A tyrosine on a short strand, flanked by a leucine and a proline, is the most distinctive residue of the site considered here on the archaeal fibrillarin-like rRNA/tRNA 2'-O-methyltransferase. Neighbouring helices and an arginine-bearing loop complete the surface, against which a series of variants of a 66-residue minibinder is ranked. The structures are computer models, and every effect on binding is calculated from them rather than measured.

Target sequence: MADVRFLTDRVKLEGRRAFTFSIWGDVPVYGERYYETEGGTWREWNPSRSKLAAYLLKGGTIFPFAERNSVLYLGVAQGTTASHISDICVGGQIYGVEISPEAIRKFTALSTVRRNLYPILADAARPESYADLLPPKVEIIYQDIAQKNQVDILLKNSSLFLKKDGLAYLMLKARSVDVTAPADRIYSKVRRRLLDVFEILDERSLKPYSIGHRAFVLRRL

Starting binder sequence: SALYATYEANKEVYPHYYGRFRRFYRAGDYDEAMVMLRSLARLAEIGAELIVAIEEEERRTGVKLR

Predicted structure:
Amino acid sequence: MADVRFLTDRVKLEGRRAFTFSIWGDVPVYGERYYETEGGTWREWNPSRSKLAAYLLKGGTIFPFAERNSVLYLGVAQGTTASHISDICVGGQIYGVEISPEAIRKFTALSTVRRNLYPILADAARPESYADLLPPKVEIIYQDIAQKNQVDILLKNSSLFLKKDGLAYLMLKARSVDVTAPADRIYSKVRRRLLDVFEILDERSLKPYSIGHRAFVLRRL
Amino acid sequence: SALYATYEANKEVYPHYYGRFRRFYRAGDYDEAMVMLRSLARLAEIGAELIVAIEEEERRTGVKLR
Repeated sequence: MADVRFLTDRVKLEGRRAFTFSIWGDVPVYGERYYETEGGTWREWNPSRSKLAAYLLKGGTIFPFAERNSVLYLGVAQGTTASHISDICVGGQIYGVEISPEAIRKFTALSTVRRNLYPILADAARPESYADLLPPKVEIIYQDIAQKNQVDILLKNSSLFLKKDGLAYLMLKARSVDVTAPADRIYSKVRRRLLDVFEILDERSLKPYSIGHRAFVLRRL
Repeated sequence: SALYATYEANKEVYPHYYGRFRRFYRAGDYDEAMVMLRSLARLAEIGAELIVAIEEEERRTGVKLR
């Protein structure tokens, strides 16, 4: 018998499955399973398609997303994870930065229905280029960018846009930082750089959902 | 071409912000409506920068990117 645990009124866990409650209709975003109740639609949150779902299902304890939060999502891709954050932050805004024209087109189409999604076609490594499309500060930065300079990207964006005591998620792929170095050495170097600016609240391997990825949950000092 | 695809993608973003502007304006949320107008201005500047880049690349290569 699976217990149901609500992290918020819009996020629940049932056994090894996660769900978000959608007000945006009953059309799936990425082919996910969903079911309707009298009060609305629960969308299954697939941990193989969303590193944030993987983090939660790996026992992640930090989940700051609140109804009115603003989120800067770096590397939003086509918007799989952002669609679930859109279900949670219904009165907030999700600013999705993506460099790929093909991906941003799909995210933009999604944002037509999900009106709290704000597409930004830009290079996250050049945050000054999109500052005028953002509020002065956001409560949360979520980063999923597989680039060598991903830590630099997070540090730049956090300095400009993250509130003091705001939270950041870094979905780190060690092989993108360094092709050959042992993963533990990469993680040690990354931790040292992060600790200059952040407190590390949680750190988790995303195996088996996203092999080679580690989630860092950070609070800006 | 990548430049042309980027230009087209930027154009597709614009109506999203315009729709947000209209909704805020109708609701009397004028501060938010103004932010959308400033965003629209930035998107137009990006579009112009991309047109310049496309023209320069076509001149350099002799190849039409559309």

Each variant makes one replacement in the parent sequence, meaning the best binder up to that point. The first is Ala2 to Arg, at the beginning of the binder's first helix. The alanine has no assignable contacts, because the starting design cannot be placed reliably on the target. Predicted affinity is higher with arginine, and the replacement is carried forward. Arg2 forms a salt bridge with target Glu102 in this model, suggesting that a long, charged side chain helps to locate this end of the helix.

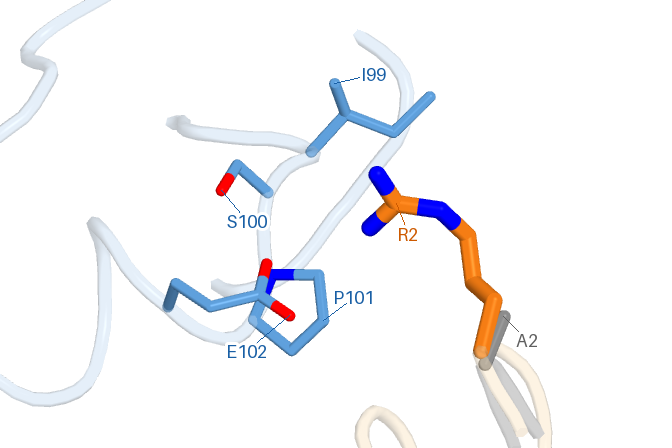
Ala2 to Arg near target Ile99, Ser100, Pro101 and Glu102, with the old side chain in gray, the new one in orange and target residues in blue. Throughout, dashed lines are the polar contacts of just the one model drawn; only those that persist from model to model count as bonds in the text.

Thr6 to Met alters a binder residue that rests against target Leu121. This variant is predicted to bind far better and becomes the parent sequence. Met6 lies against target Pro101, while Arg42, on the binder's second helix, gains contact with target Asp132. Methionine is flexible, nonpolar and better suited to a helix than threonine, so it may both fit the proline ring and steady the binder.

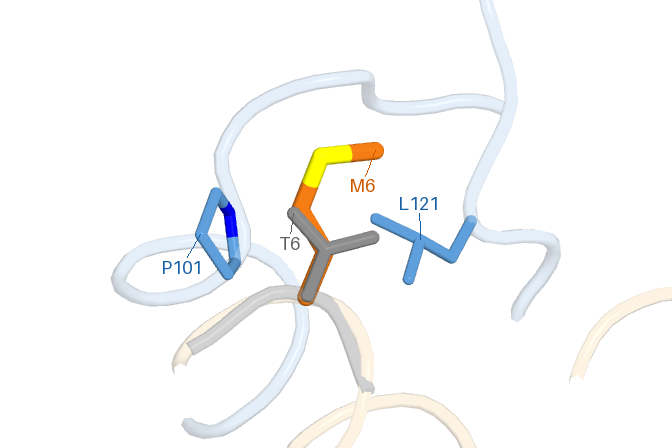
Thr6 to Met, shown with target Pro101 and Leu121.

In the parent sequence, binder Arg2 now only grazes target Ile99 and Pro101. With the replacement Arg2 to Pro, predicted affinity is lower, and arginine stays. The proline makes only a glancing contact with target Pro101. It lacks the reach and hydrogen-bond donors of arginine, which may matter even where the modelled contact is light.

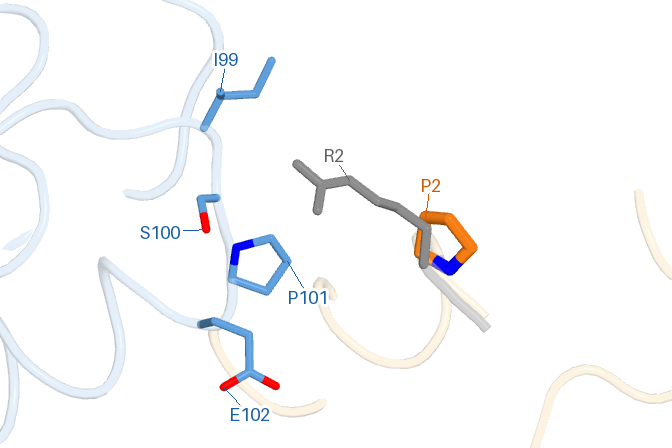
Arg2 to Pro beside the target segment from Ile99 to Glu102.

Arg23 to Asp reverses the charge of a binder residue that lies against target Arg115, positive beside positive. Predicted affinity is essentially unchanged, and the replacement is not adopted. Asp23 does form a salt bridge with Arg115, but binder Arg20 now sits close to that same target arginine. The new repulsion may offset the new attraction, or charge at this position may simply count for little.

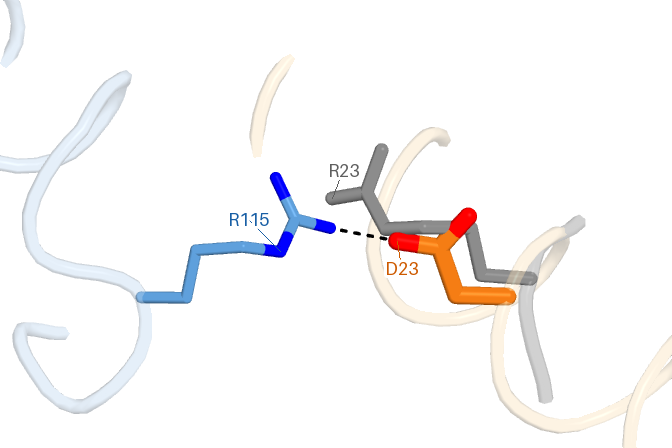
Arg23 to Asp, shown with target Arg115.

Binder Ala9 is tucked against target Pro101 and Arg105, and Ala9 to Ile enlarges it. The variant is predicted to bind far worse and is set aside. No dependable binding arrangement emerges for it. A likely explanation is that isoleucine, which branches next to the backbone, is too bulky where the helix approaches the target closely.

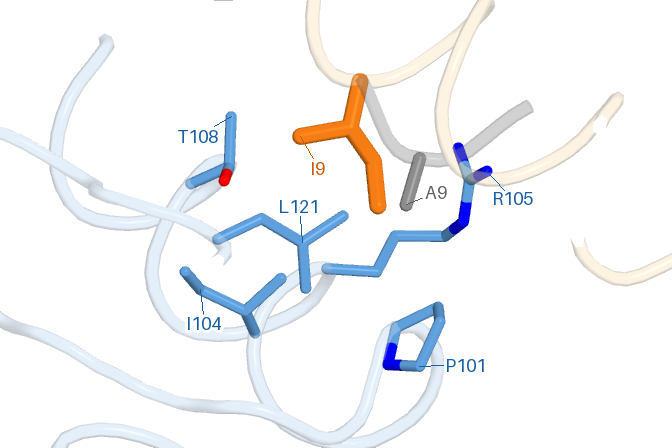
Ala9 to Ile among target Pro101, Ile104, Arg105, Thr108 and Leu121.

Met6 to Trp puts a large aromatic group in place of the binder side chain that touches target Pro101. Predicted affinity is much lower, so methionine is retained. The binder's position on the target becomes uncertain, perhaps because a rigid indole cannot adapt to a space that accepts a slender, flexible chain.

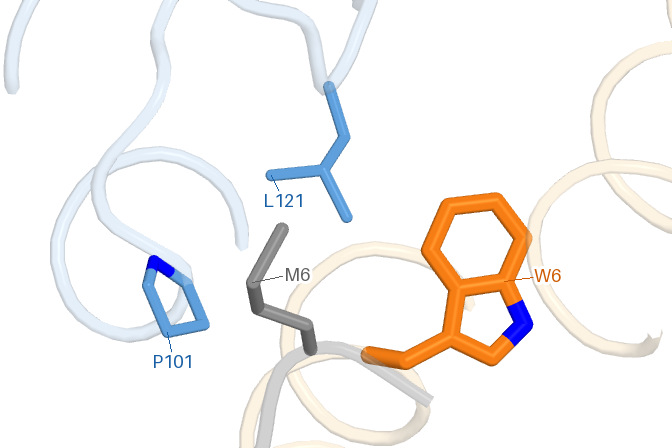
Met6 to Trp near target Pro101 and Leu121, with the variant superimposed on the parent's pose.

His16 to Val replaces a binder residue that contacts target Thr108 and Thr112 and hydrogen-bonds to the latter. Predicted affinity is much higher, and this variant takes over as the parent sequence. Val16 sits against target Ser111, and binder Met6 now reaches target Leu121 as well as Pro101. The compact side chain may let the helix settle more closely along the site, outweighing the lost hydrogen bond.

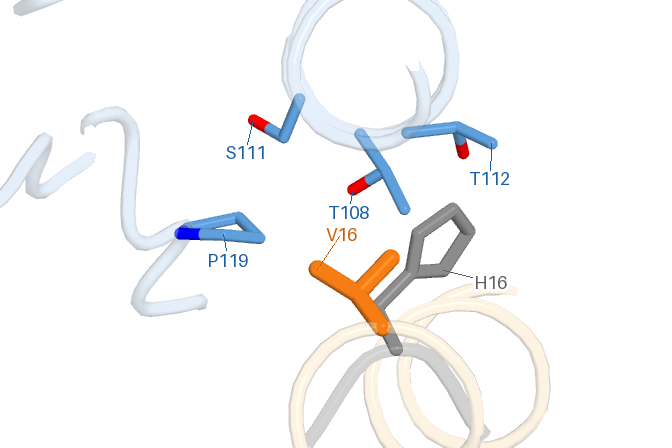
His16 to Val, shown with target Thr108, Ser111, Thr112 and Pro119.

Ala5 to Phe adds a ring at another binder position touching target Pro101. The variant is predicted to bind about as well as the parent sequence, which keeps its alanine. Phe5 meets the same proline and finds no further partner, so the position appears to have room for bulk without rewarding it.

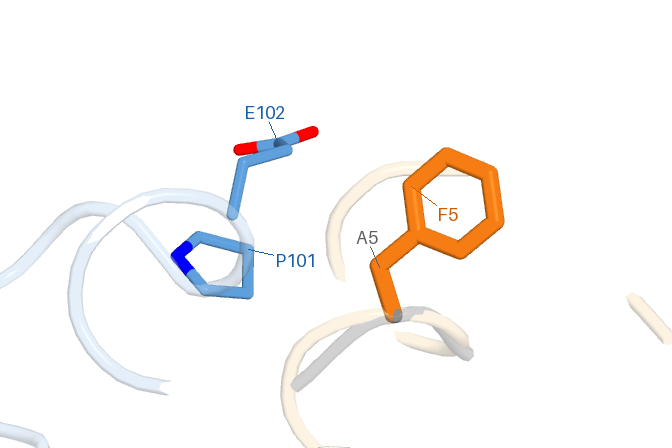
Ala5 to Phe next to target Pro101 and Glu102.

Binder Tyr17 lies against target Tyr118 and Pro119 and hydrogen-bonds to the backbone of that proline. For Tyr17 to Val, predicted affinity is far lower, and the tyrosine is kept. The variant cannot be positioned on the target with any certainty. Valine has neither the ring nor the hydroxyl, and probably cannot reach the strand, although this replacement does not show which loss matters more.

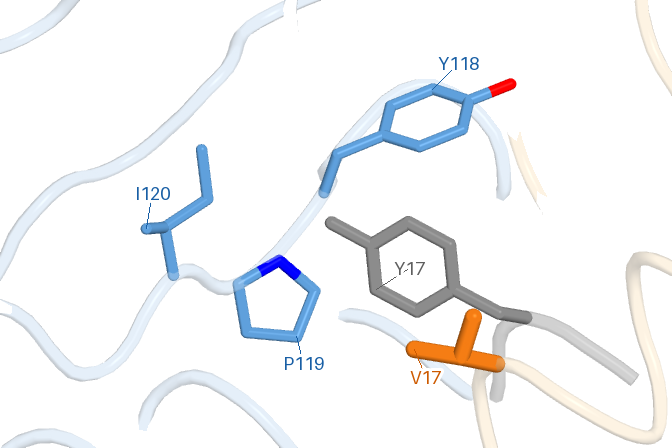
Tyr17 to Val alongside target Tyr118, Pro119 and Ile120.

Glu12 to Lys reverses the charge of a binder residue that leans on target Arg105 and forms a salt bridge with it. The result is predicted to bind much worse and is not carried forward. The binder adopts a different placement, in which Lys12 has no persistent contact with the target. Exchanging attraction to Arg105 for repulsion plausibly destabilizes the earlier arrangement.

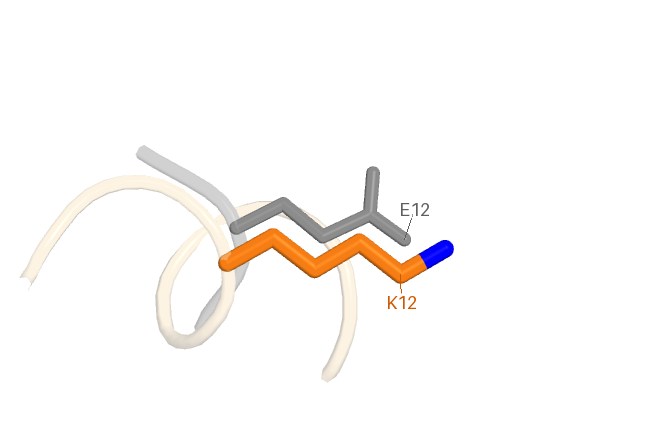
Glu12 to Lys, with the parent binder superimposed on the variant's pose and no target residue drawn.

Arg20 to Lys keeps the charge of a binder residue that hydrogen-bonds to the backbone of target Ser111, Arg115 and Leu117 and rests against target Arg115 and Tyr118. Predicted affinity stays about level, and arginine remains in place. Lys20 preserves the bonds to Arg115 and Leu117 and the contact with Tyr118. Elsewhere, binder Val16 picks up target Pro119, while binder Ala9 loses touch with target Arg105. Either long, positive side chain seems able to serve the backbone carbonyls here.

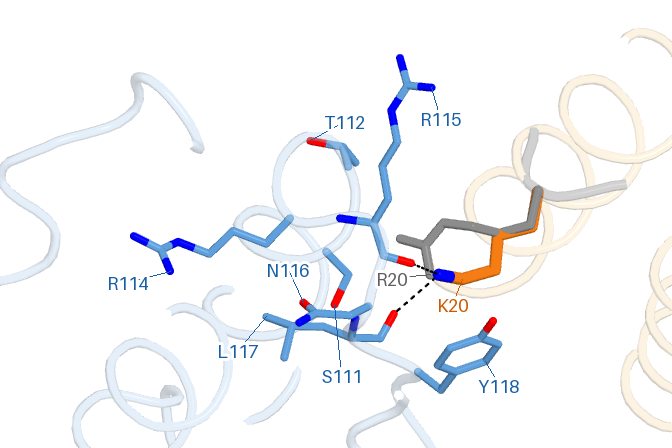
Arg20 to Lys, shown with target Ser111, Thr112 and the stretch from Arg114 to Tyr118.

Arg23 to Tyr removes the binder's positive charge from the position lying against target Arg115. There is no appreciable change in predicted affinity, and the parent sequence stands. Tyr23 still contacts Arg115, while binder Ala9 no longer meets target Arg105. Relieving the like-charge pairing apparently brings little net benefit.

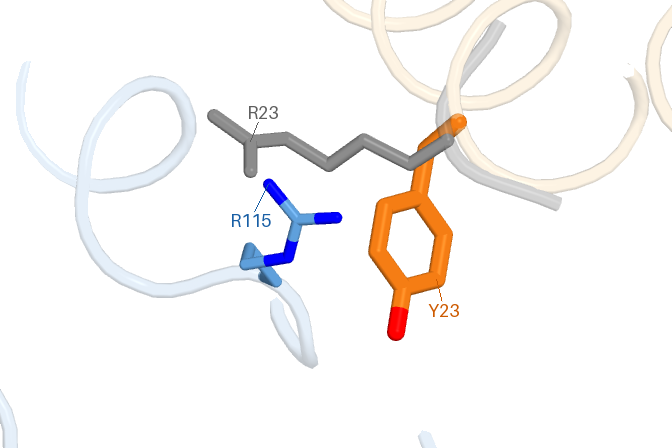
Arg23 to Tyr beside target Arg115.

Arg2 to Leu changes a binder residue that, in the current parent sequence, hydrogen-bonds to the backbone of target Ile99. This variant is predicted to bind far worse and is dropped. The binder sits differently, and Leu2 finds no stable partner on the target. Since arginine also outranks alanine and proline, its long polar side chain probably helps to hold the helix end, even though its partner varies between models.

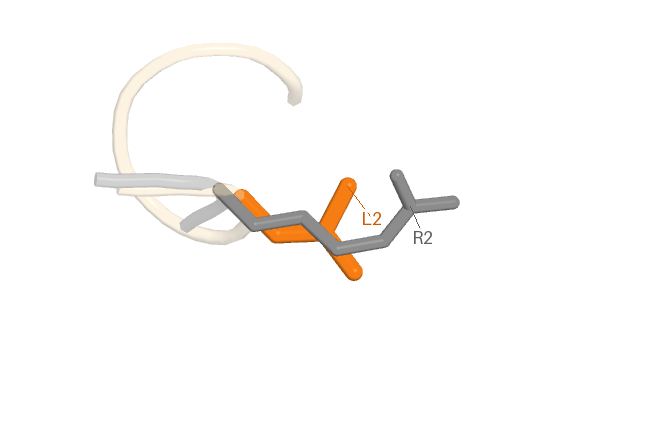
Arg2 to Leu, with the parent binder overlaid on the variant's pose and no target residue drawn.

Ala9 to Leu lengthens the small binder side chain facing target Pro101 and Arg105. Predicted affinity is lower, and alanine is retained. Leu9 touches target Pro101, Ile104, Arg105 and Leu121, but binder Glu12 loses its packing against Arg105. Together with the isoleucine variant, this suggests that extra bulk here disturbs the surrounding fit, even when the side chain itself touches more of the target.

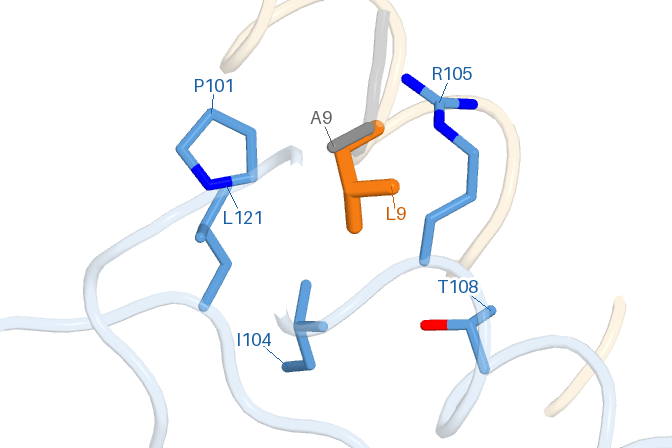
Ala9 to Leu among target Pro101, Ile104, Arg105, Thr108 and Leu121.

Arg23 to Phe places a nonpolar ring where the binder's arginine adjoins target Arg115. Predicted affinity is comparable to that of the parent sequence, which is left as it is. Phe23 maintains the contact with Arg115. With arginine, aspartate, tyrosine and phenylalanine all ranking alike, side-chain identity seems to matter little at this position.

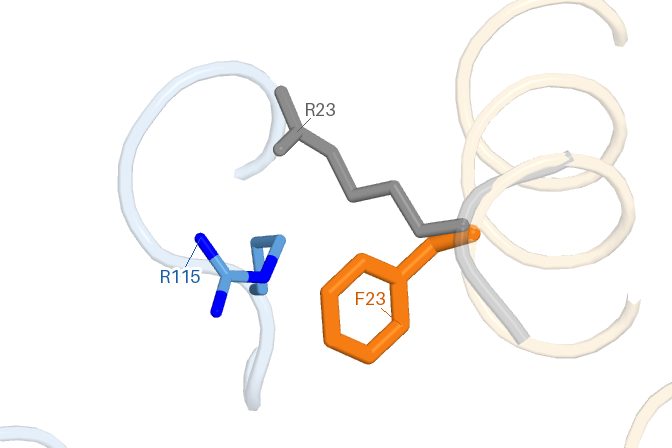
Arg23 to Phe, shown with target Arg115.

The best design overall combines Ala2 to Arg, Thr6 to Met and His16 to Val. It is predicted to bind far better than the starting design, and its interface is modelled with confidence.

Final binder sequence: SRLYAMYEANKEVYPVYYGRFRRFYRAGDYDEAMVMLRSLARLAEIGAELIVAIEEEERRTGVKLR

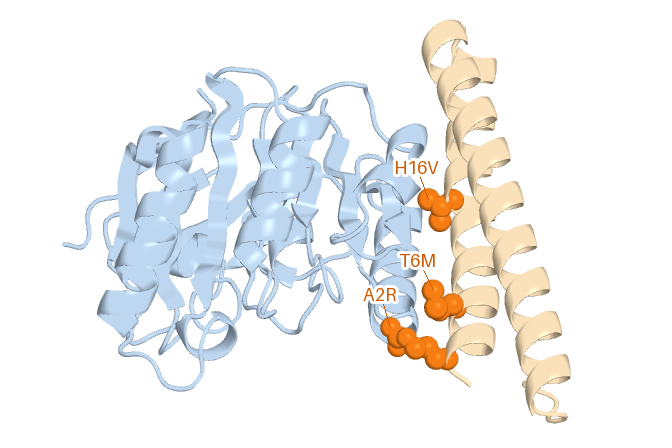
The whole final complex, with the target in pale blue, the binder in pale orange and the side chains that differ from the start as orange spheres.

The predictions favor a binder that lays one helix across the target from Pro101 to the strand bearing Tyr118. At one end, they favor arginine at binder position 2, within reach of the target's Ile99 backbone, and a flexible nonpolar methionine at position 6, against target Pro101 and Leu121. Along the middle, they favor a small alanine at position 9, a glutamate at position 12 to pair with target Arg105, and a compact valine at position 16. Farther on, tyrosine at position 17 engages target Tyr118 and Pro119, and arginine or lysine at position 20 donates hydrogen bonds to the target backbone. Binder Val13 contacts target Pro119, and the second helix brings Met36 to target Tyr118 and Arg42 and Leu43 to the region around target Leu133, but these positions are untested.

Binder positions 5 and 23 tolerate the replacements tried without predicted gain. The changes to avoid, according to the models, are proline, leucine or a return to alanine at position 2, tryptophan at position 6, larger aliphatic side chains at position 9, a positive charge at position 12 and a short side chain such as valine at position 17.